The target is a sulfurtransferase TusA family protein from Acetobacteraceae.

Target sequence: MLKSMSDQPDQQLDIRSETCPMTFVRTRLKLDRMAKGELLEVLYAGEEPARNLPKTATEQGHAVILHEEGRLIIRKG

Starting nanobody, numbered sequentially along the chain: DVQLVESGGGLVQPGGSLRLSCAASGRTFSTIFMGWFRQAPGKEREFIGAIDWSGSTTYYALSEYGRFTISRDNSKNTLYLQMNSLRPEDTAVYYCAAIVLVDEETEELKQYWGQGTLVTVSS

Co-folded model of the target and the binder:
């Protein structure tokens, strides 16, 4: 069965209530379980996730497709 | 379960260095996140930094200015915190913490804490 019949994204993670390091941990775990090419939307709050999440996703081989205030779209690499 | 034992704390003069160790036993910490926190007297516990279970990614609290370095030795299940250019405001009890994935299907996480090691920076 196809996991996503929506336009975008394939998966969603809301970590607006989380603080470091749980923001990083939750995002990493979600990406680990995703198939290559899937899109993950991450809703976050604060400066720390805004700086660290794009950096760590890129270092782990994923691509940041969109980054706007409070919202990231990451493509699983 | 995971058990964490910190060591390496002590009294040091400003400008000095210390290396803290955290020996992990039970579940291997290579499959979980490991990190350092500290709590100064009368203050809330403060995140310092962490390393993921692969050891390929480290990250630090935004307030960290590059004086501290986190590393690990997977062969000894040991996490390290190298602290340089120590200042009196670094005086705190330093805690090692582990975040363990206890159920892969539900993504349930559990945190484990060491007993802490005291670092005192005083002239």
């Amino acid at each position: 069965m196809l996991k996503s019949m929506s336009d975008q994204p394939d998966q969603q993670l809301d970590i607006r209530s989380e603080t470091c390091p749980m923001t990083f941990v939750r995002t990493r775990l979600k990406l680990d379980r995703m198939a290559k090419g899937e899109l993950l939307e991450v809703l976050y709050a604060g400066e720390e996730p805004a700086r660290n999440l794009p950096k760590t996703a890129t270092e782990q081989g994923h691509a940041v497709i969109l980054h706007e205030e409070g919202r990231l779209i990451i493509r699983k690499g | 379960d995971v058990q964490l034992v910190e060591s390496g704390g002590g009294l040091v003069q400003p400008g000095g260095s210390l290396r803290l160790s955290c020996a992990a036993s039970g579940r291997t910490f290579s499959t979980i996140f490991m990190g350092w926190f500290r709590q100064a007297p009368g203050k809330e516990r403060e995140f310092i930094g962490a390393i993921d279970w692969s050891g390929s990614t480290t990250y630090y609290a935004l307030s960290e200015y590059g004086r501290f370095t986190i590393s690990r030795d997977n062969s000894k299940n040991t996490l390290y915190l190298q602290m340089n250019s120590l200042r009196p405001e670094d005086t705190a009890v330093y805690y090692c913490a582990a975040i363990v994935l206890v159920d892969e299907e539900t993504e349930e996480l559990k945190q484990y804490w060491g007993q802490g090691t005291l670092v005192t920076v005083s002239s």

All structures and binding outcomes here are computed predictions, and none has been tested by experiment.

## Candidate 1

Predicted binding by the Ser54Asp and Thr57Ser variant surpasses that of the starting design. In the binder's CDR2, Ser54 only grazes target Arg28, whereas Asp54 forms a salt bridge with it. Ser57 keeps the threonine's contact with target Thr56, adds Glu59 and hydrogen-bonds to Gln60. Either new polar interaction could explain the gain, and both changes enter the running best.

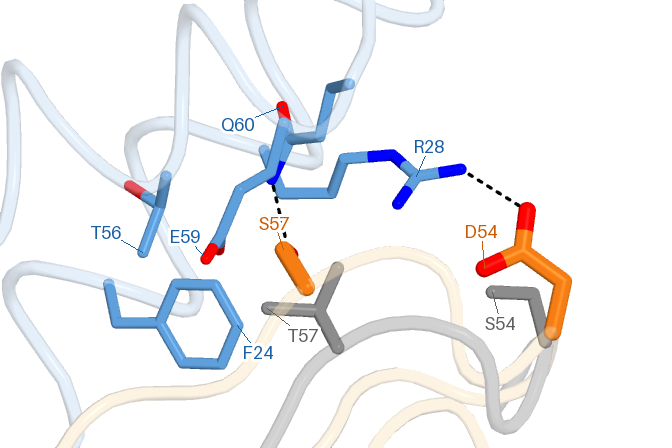
Thr57Ser and Ser54Asp, with old side chains gray, new ones orange, and target residues including Arg28, Thr56 and Gln60 blue. Only one of the repeated predictions is pictured each time, with dashes for its possible hydrogen bonds; only those that persist from model to model count as bonds in the text.

## Candidate 2

With Ile32Phe and Glu104Pro, predicted affinity is far higher than the running best's. In CDR1, Ile32 touches target Leu29, but Phe32 has no stable partner, and binder Phe33 picks up Leu29. In CDR3, Pro104 keeps the backbone hydrogen bond to target Arg33. Proline may stiffen the loop, but the contacts do not explain so large a gain. Both changes carry forward.

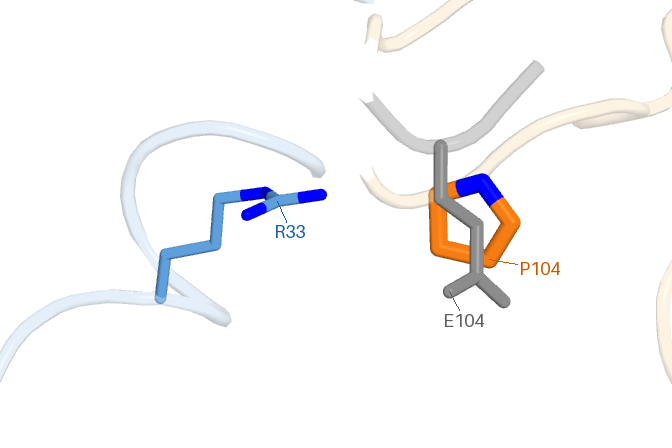
Glu104Pro beside target Arg33.

## Candidate 3

For the Thr31Arg and Glu107Gly variant, modelled binding improves. Binder Thr31 has no lasting contact, while Arg31 lies against target Leu29 and forms a salt bridge with Asp32. Binder position 107 trades packing and a salt bridge with target Arg33 for a backbone hydrogen bond to Arg26. The new interactions plausibly outweigh the lost ones, and both changes join the running best.

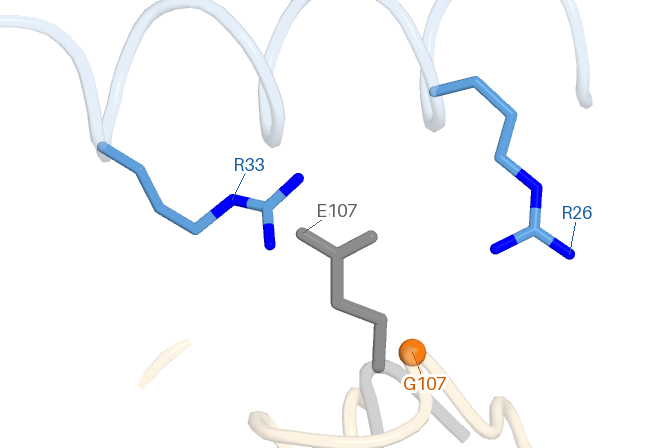
Glu107Gly with target Arg26 and Arg33.

## Candidate 4

Arg31Ile and Asp52Asn give what is predicted to be a much looser binder than the running best. Ile31 loses target Leu29 and Asp32. Binder Asn52 only hydrogen-bonds to target Arg28, where aspartate makes a salt bridge and also touches Phe24. Removing two charge pairs is the likely cost, and neither change is kept.

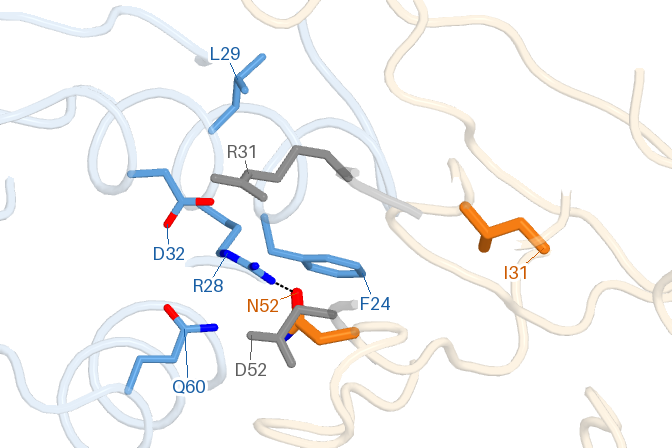
Asp52Asn and Arg31Ile with target Phe24, Arg28, Leu29 and Asp32.

## Candidate 5

If Arg31Leu and Phe33Arg are applied, binding is expected to fall sharply. The model cannot place this binder reliably, so its contacts are unknown. Leucine cannot pair with target Asp32, and arginine puts a positive charge where binder Phe33 covers target Phe24, Val25, Arg28 and Leu29, probably a poor match for that patch.

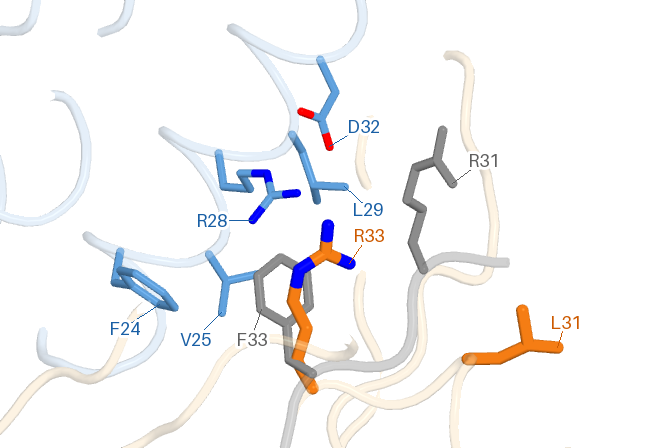
Phe33Arg and Arg31Leu with target Phe24, Val25, Arg28, Leu29 and Asp32.

## Candidate 6

The Arg31Leu and Ser57Thr form is predicted to perform far worse than the running best. Leu31 gives up target Leu29 and the Asp32 salt bridge. Thr57 retains target Thr56 and the Gln60 hydrogen bond, but touches Phe24 instead of Glu59. The loss at position 31 looks more serious, though the pair does not isolate it.

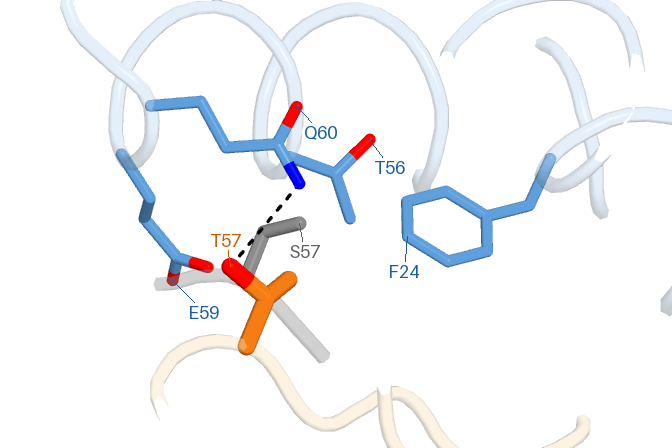
Ser57Thr with target Phe24, Thr56, Glu59 and Gln60.

## Candidate 7

Computed binding by the Phe33Tyr and Ser56Arg variant trails far behind the running best. Tyr33 touches the same residues as phenylalanine, while binder position 56, previously peripheral, now meets target Gln60 and brings a positive charge near Arg28. Charge repulsion, a poorly accommodated tyrosine hydroxyl, or both may be responsible.

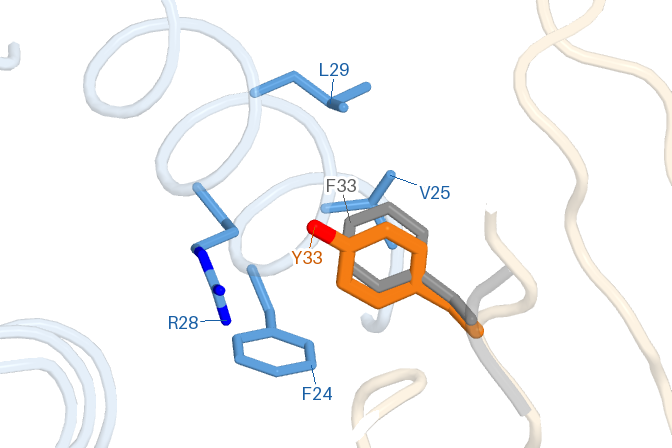
Phe33Tyr with target Phe24, Val25, Arg28 and Leu29.

## Candidate 8

With Tyr59Ser and Leu101Phe, predicted affinity is far lower. Binder Tyr59 hydrogen-bonds to target Thr23 and nestles among Phe24, Glu48, Pro49, Asn52, Leu53 and Thr56. Serine keeps Phe24 and hydrogen-bonds to Glu48 and Asn52, but probably leaves this site underfilled. Phe101 touches target Leu29 as leucine does, while binder Arg31 loses its salt bridge.

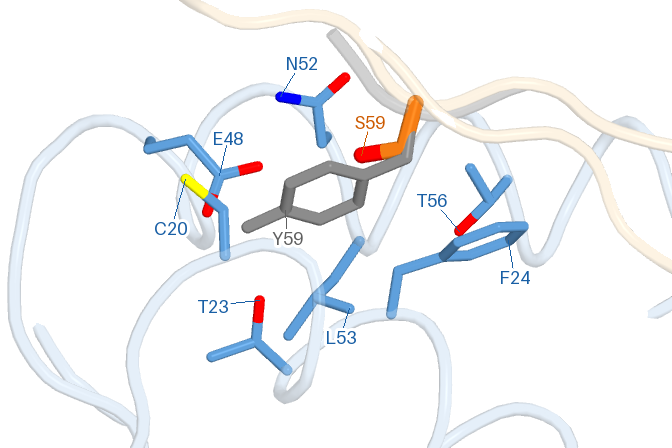
Tyr59Ser with target Thr23, Phe24, Glu48, Asn52, Leu53 and Thr56.

## Candidate 9

For the Arg31Ser and Ser56Lys variant, modelled binding deteriorates. Ser31 holds neither target Leu29 nor Asp32, and Lys56, like the serine it replaces, only brushes target Glu59 and Gln60. The lysine seems to offer nothing in return for the lost salt bridge, and the running best stands.

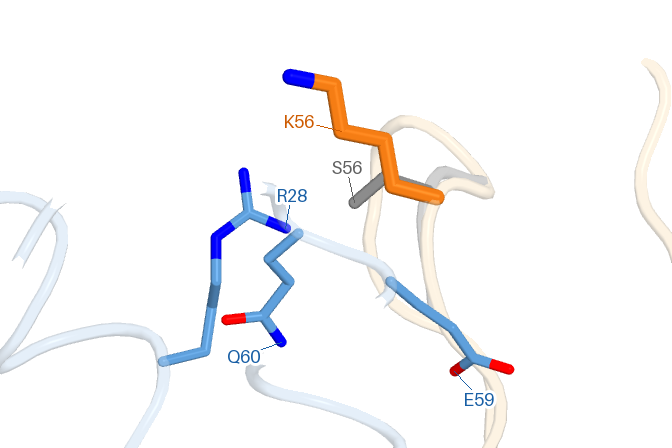
Ser56Lys with target Arg28, Glu59 and Gln60.

## Candidate 10

Phe33Gln and Tyr59His yield a far looser binder in the prediction. Gln33 keeps target Phe24 and Val25 but loses Arg28 and Leu29. His59 retains only target Phe24 and Asn52 from the tyrosine's broad footprint. These smaller, more polar side chains apparently cover the target's helices less well.

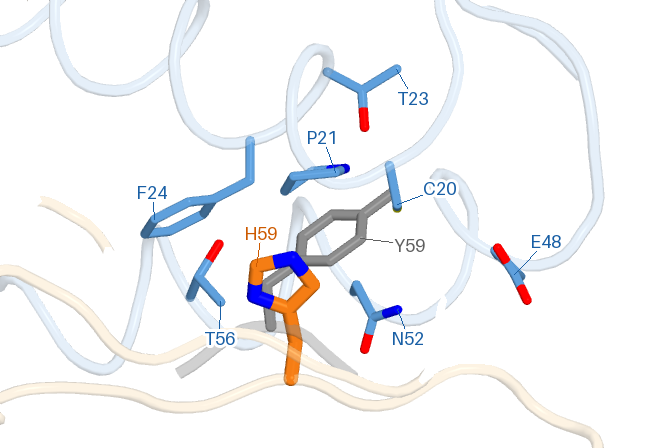
Tyr59His with target Thr23, Phe24, Glu48, Asn52 and Thr56.

## Candidate 11

If Arg31Ile and Ser57Asp are introduced, computed binding drops steeply. Ile31 again forfeits target Leu29 and Asp32. Asp57 loses the serine's packing and its hydrogen bond to target Gln60, perhaps because nearby Glu59 repels it. Binder Phe32 gains contact with target Val25, Arg28 and Leu29, evidently without compensating.

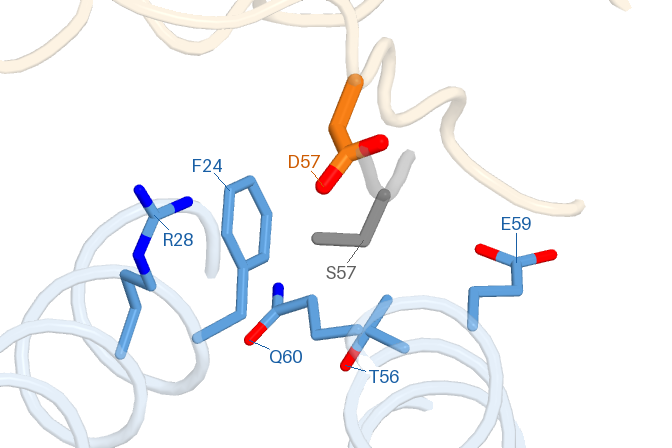
Ser57Asp with target Arg28, Thr56, Glu59 and Gln60.

## Candidate 12

The Phe33Leu and Ser56Phe form is expected to bind much worse than the running best. Leu33 keeps target Phe24 and Val25 and adds Pro21, but loses Arg28 and Leu29. Phe56 stays as marginal as serine, and binder Arg31 loses its salt bridge. Hydrophobicity without the ring's reach may be insufficient at position 33.

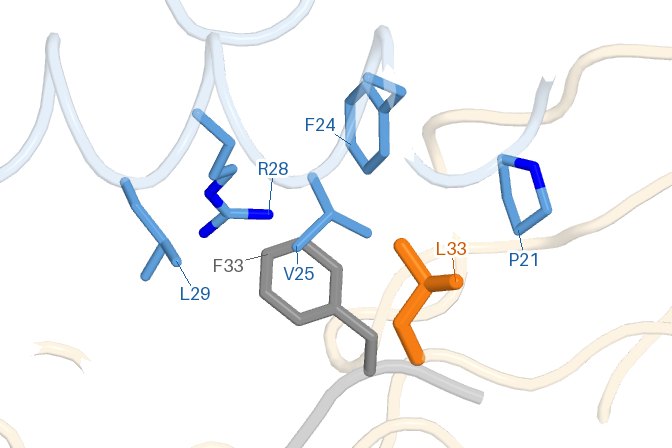
Phe33Leu with target Pro21, Phe24, Val25, Arg28 and Leu29.

## Candidate 13

Predicted binding by the Ala50Glu and Ser57Thr variant falls far short of the running best. No dependable model of the complex emerges, so any explanation is tentative. Binder Ala50 normally sits against target Phe24, where a long, charged side chain may not fit. Threonine also adds bulk beside target Thr56.

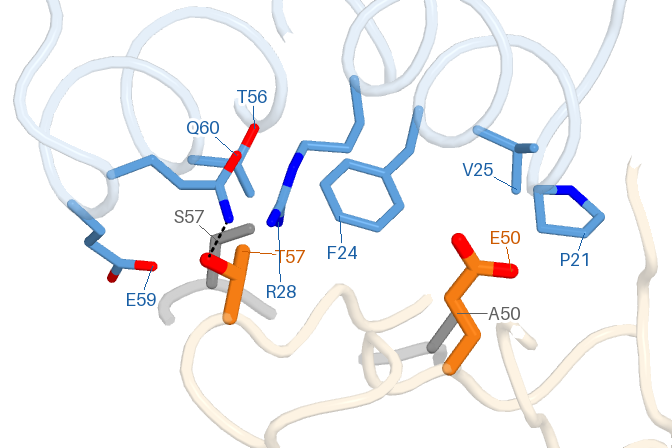
Ser57Thr and Ala50Glu with target Phe24, Thr56, Glu59 and Gln60.

## Candidate 14

With Ser57Phe and Tyr59Lys, computed affinity is much lower, and the binder's placement is again uncertain. Phenylalanine cannot make the serine's side-chain hydrogen bond to target Gln60, and lysine lacks the ring that rests on target Phe24. Together they plausibly disrupt the fit of CDR2.

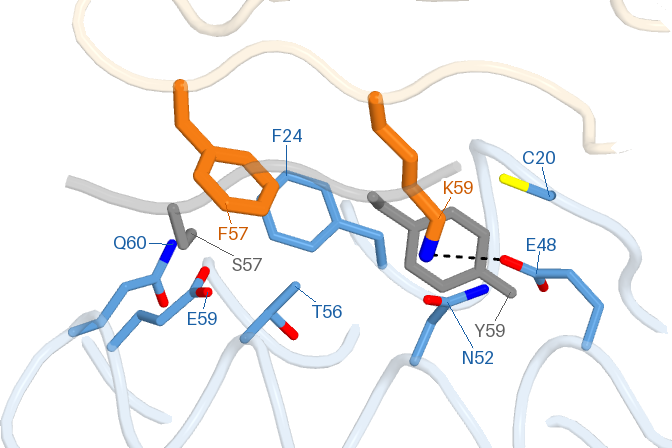
Tyr59Lys and Ser57Phe with target Phe24, Glu48, Asn52, Thr56 and Gln60.

## Candidate 15

For the Trp53Asp and Leu109Trp variant, predicted binding deteriorates greatly. Binder Trp53 spans target Arg28, Leu29 and Asp32, whereas aspartate offers only a salt bridge to Arg28. In CDR3, Leu109 contacts target Met22, Val25 and Arg26, but the bulkier tryptophan reaches only Met22. Lost packing, along with binder Arg31's broken salt bridge, probably outweighs the new charge pair.

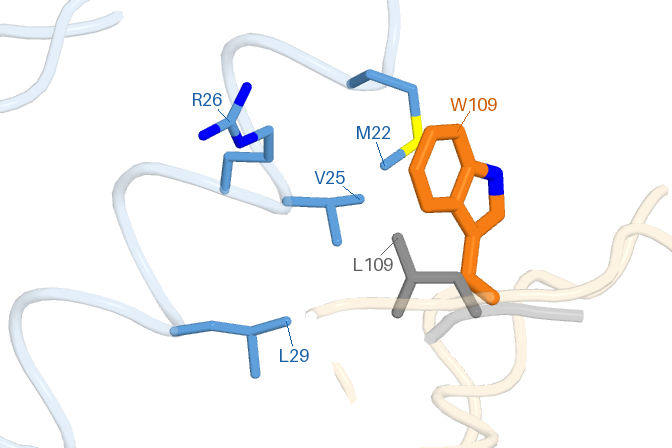
Leu109Trp with target Met22, Val25, Arg26 and Leu29.

## Candidate 16

Ser56Asp and Leu109Asp produce a binder modelled as much looser than the running best. Asp56 loses even the serine's faint contacts. Asp109 forms a salt bridge with target Arg26 but abandons Met22 and Val25, suggesting that charge substitutes poorly for nonpolar packing here. Binder Ser57 also loses target Thr56 and Glu59.

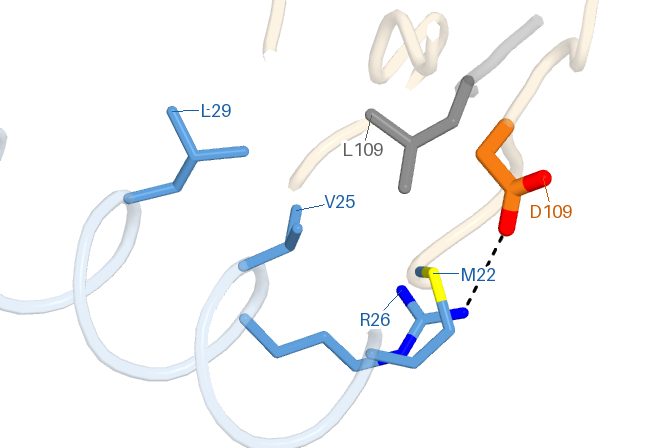
Leu109Asp with target Met22, Val25, Arg26 and Leu29.

## Candidate 17

If Ser56Arg and Ser57Gly are applied, binding is predicted to go far down. Arg56 gains hydrogen bonds to the target backbone at Glu59 and Gln60, but Gly57 loses the serine's packing and Gln60 hydrogen bond. That loss, perhaps with added loop flexibility, may outweigh the new bonds. Neither change is kept.

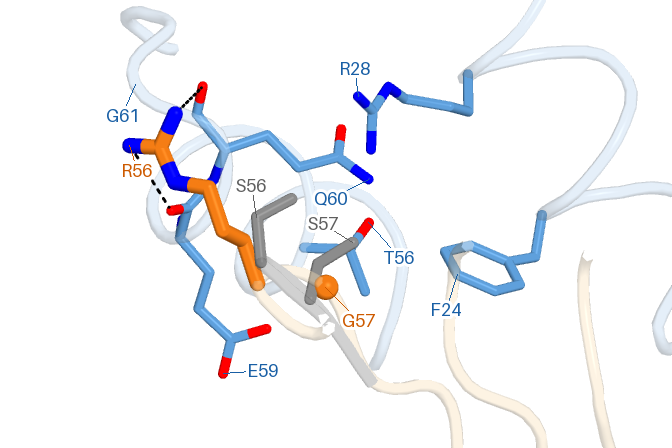
Ser57Gly and Ser56Arg with target Arg28, Thr56, Glu59 and Gln60.

## What the predictions favor

The best design overall is candidate 3, predicted to bind far better than the start, with a confidently modelled interface. It carries Thr31Arg, Ile32Phe, Ser54Asp, Thr57Ser, Glu104Pro and Glu107Gly.

Final sequence: DVQLVESGGGLVQPGGSLRLSCAASGRTFSRFFMGWFRQAPGKEREFIGAIDWDGSSTYYALSEYGRFTISRDNSKNTLYLQMNSLRPEDTAVYYCAAIVLVDPETGELKQYWGQGTLVTVSS

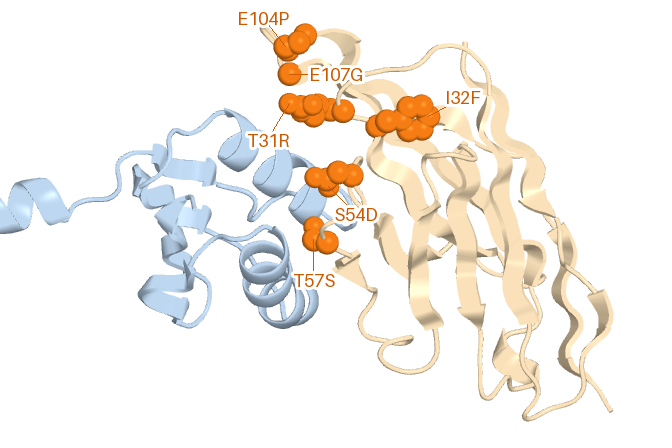
The final complex, with the target pale blue, the binder pale orange and side chains that differ from the start as orange spheres.

Because changes come in pairs, preferences at single positions are inferences. The predictions favor aromatic and nonpolar coverage of the target helix from Met22 to Leu29, supplied by binder Phe33, Trp53 and Leu109, with a small Ala50 against target Phe24. Binder Tyr59 links that helix to the target's Glu48 to Thr56 stretch, and framework Phe37 and Phe47 cover target Pro21.

Around this core, they favor complementary charges: binder Asp52 and Asp54 for target Arg28, and binder Arg31 for target Asp32. Binder position 57 suits a small hydrogen-bonding serine facing target Gln60. Binder Phe32 and Pro104 are worth keeping together, although their benefit is unexplained.

The predictions disfavor replacing binder Arg31, Phe33, Ser57 or Tyr59, trading packing for charge at positions 50, 53 or 109, and enlarging Leu109. No candidate with a charged or bulky residue at binder position 56 improves predicted binding, so serine remains the favored choice there.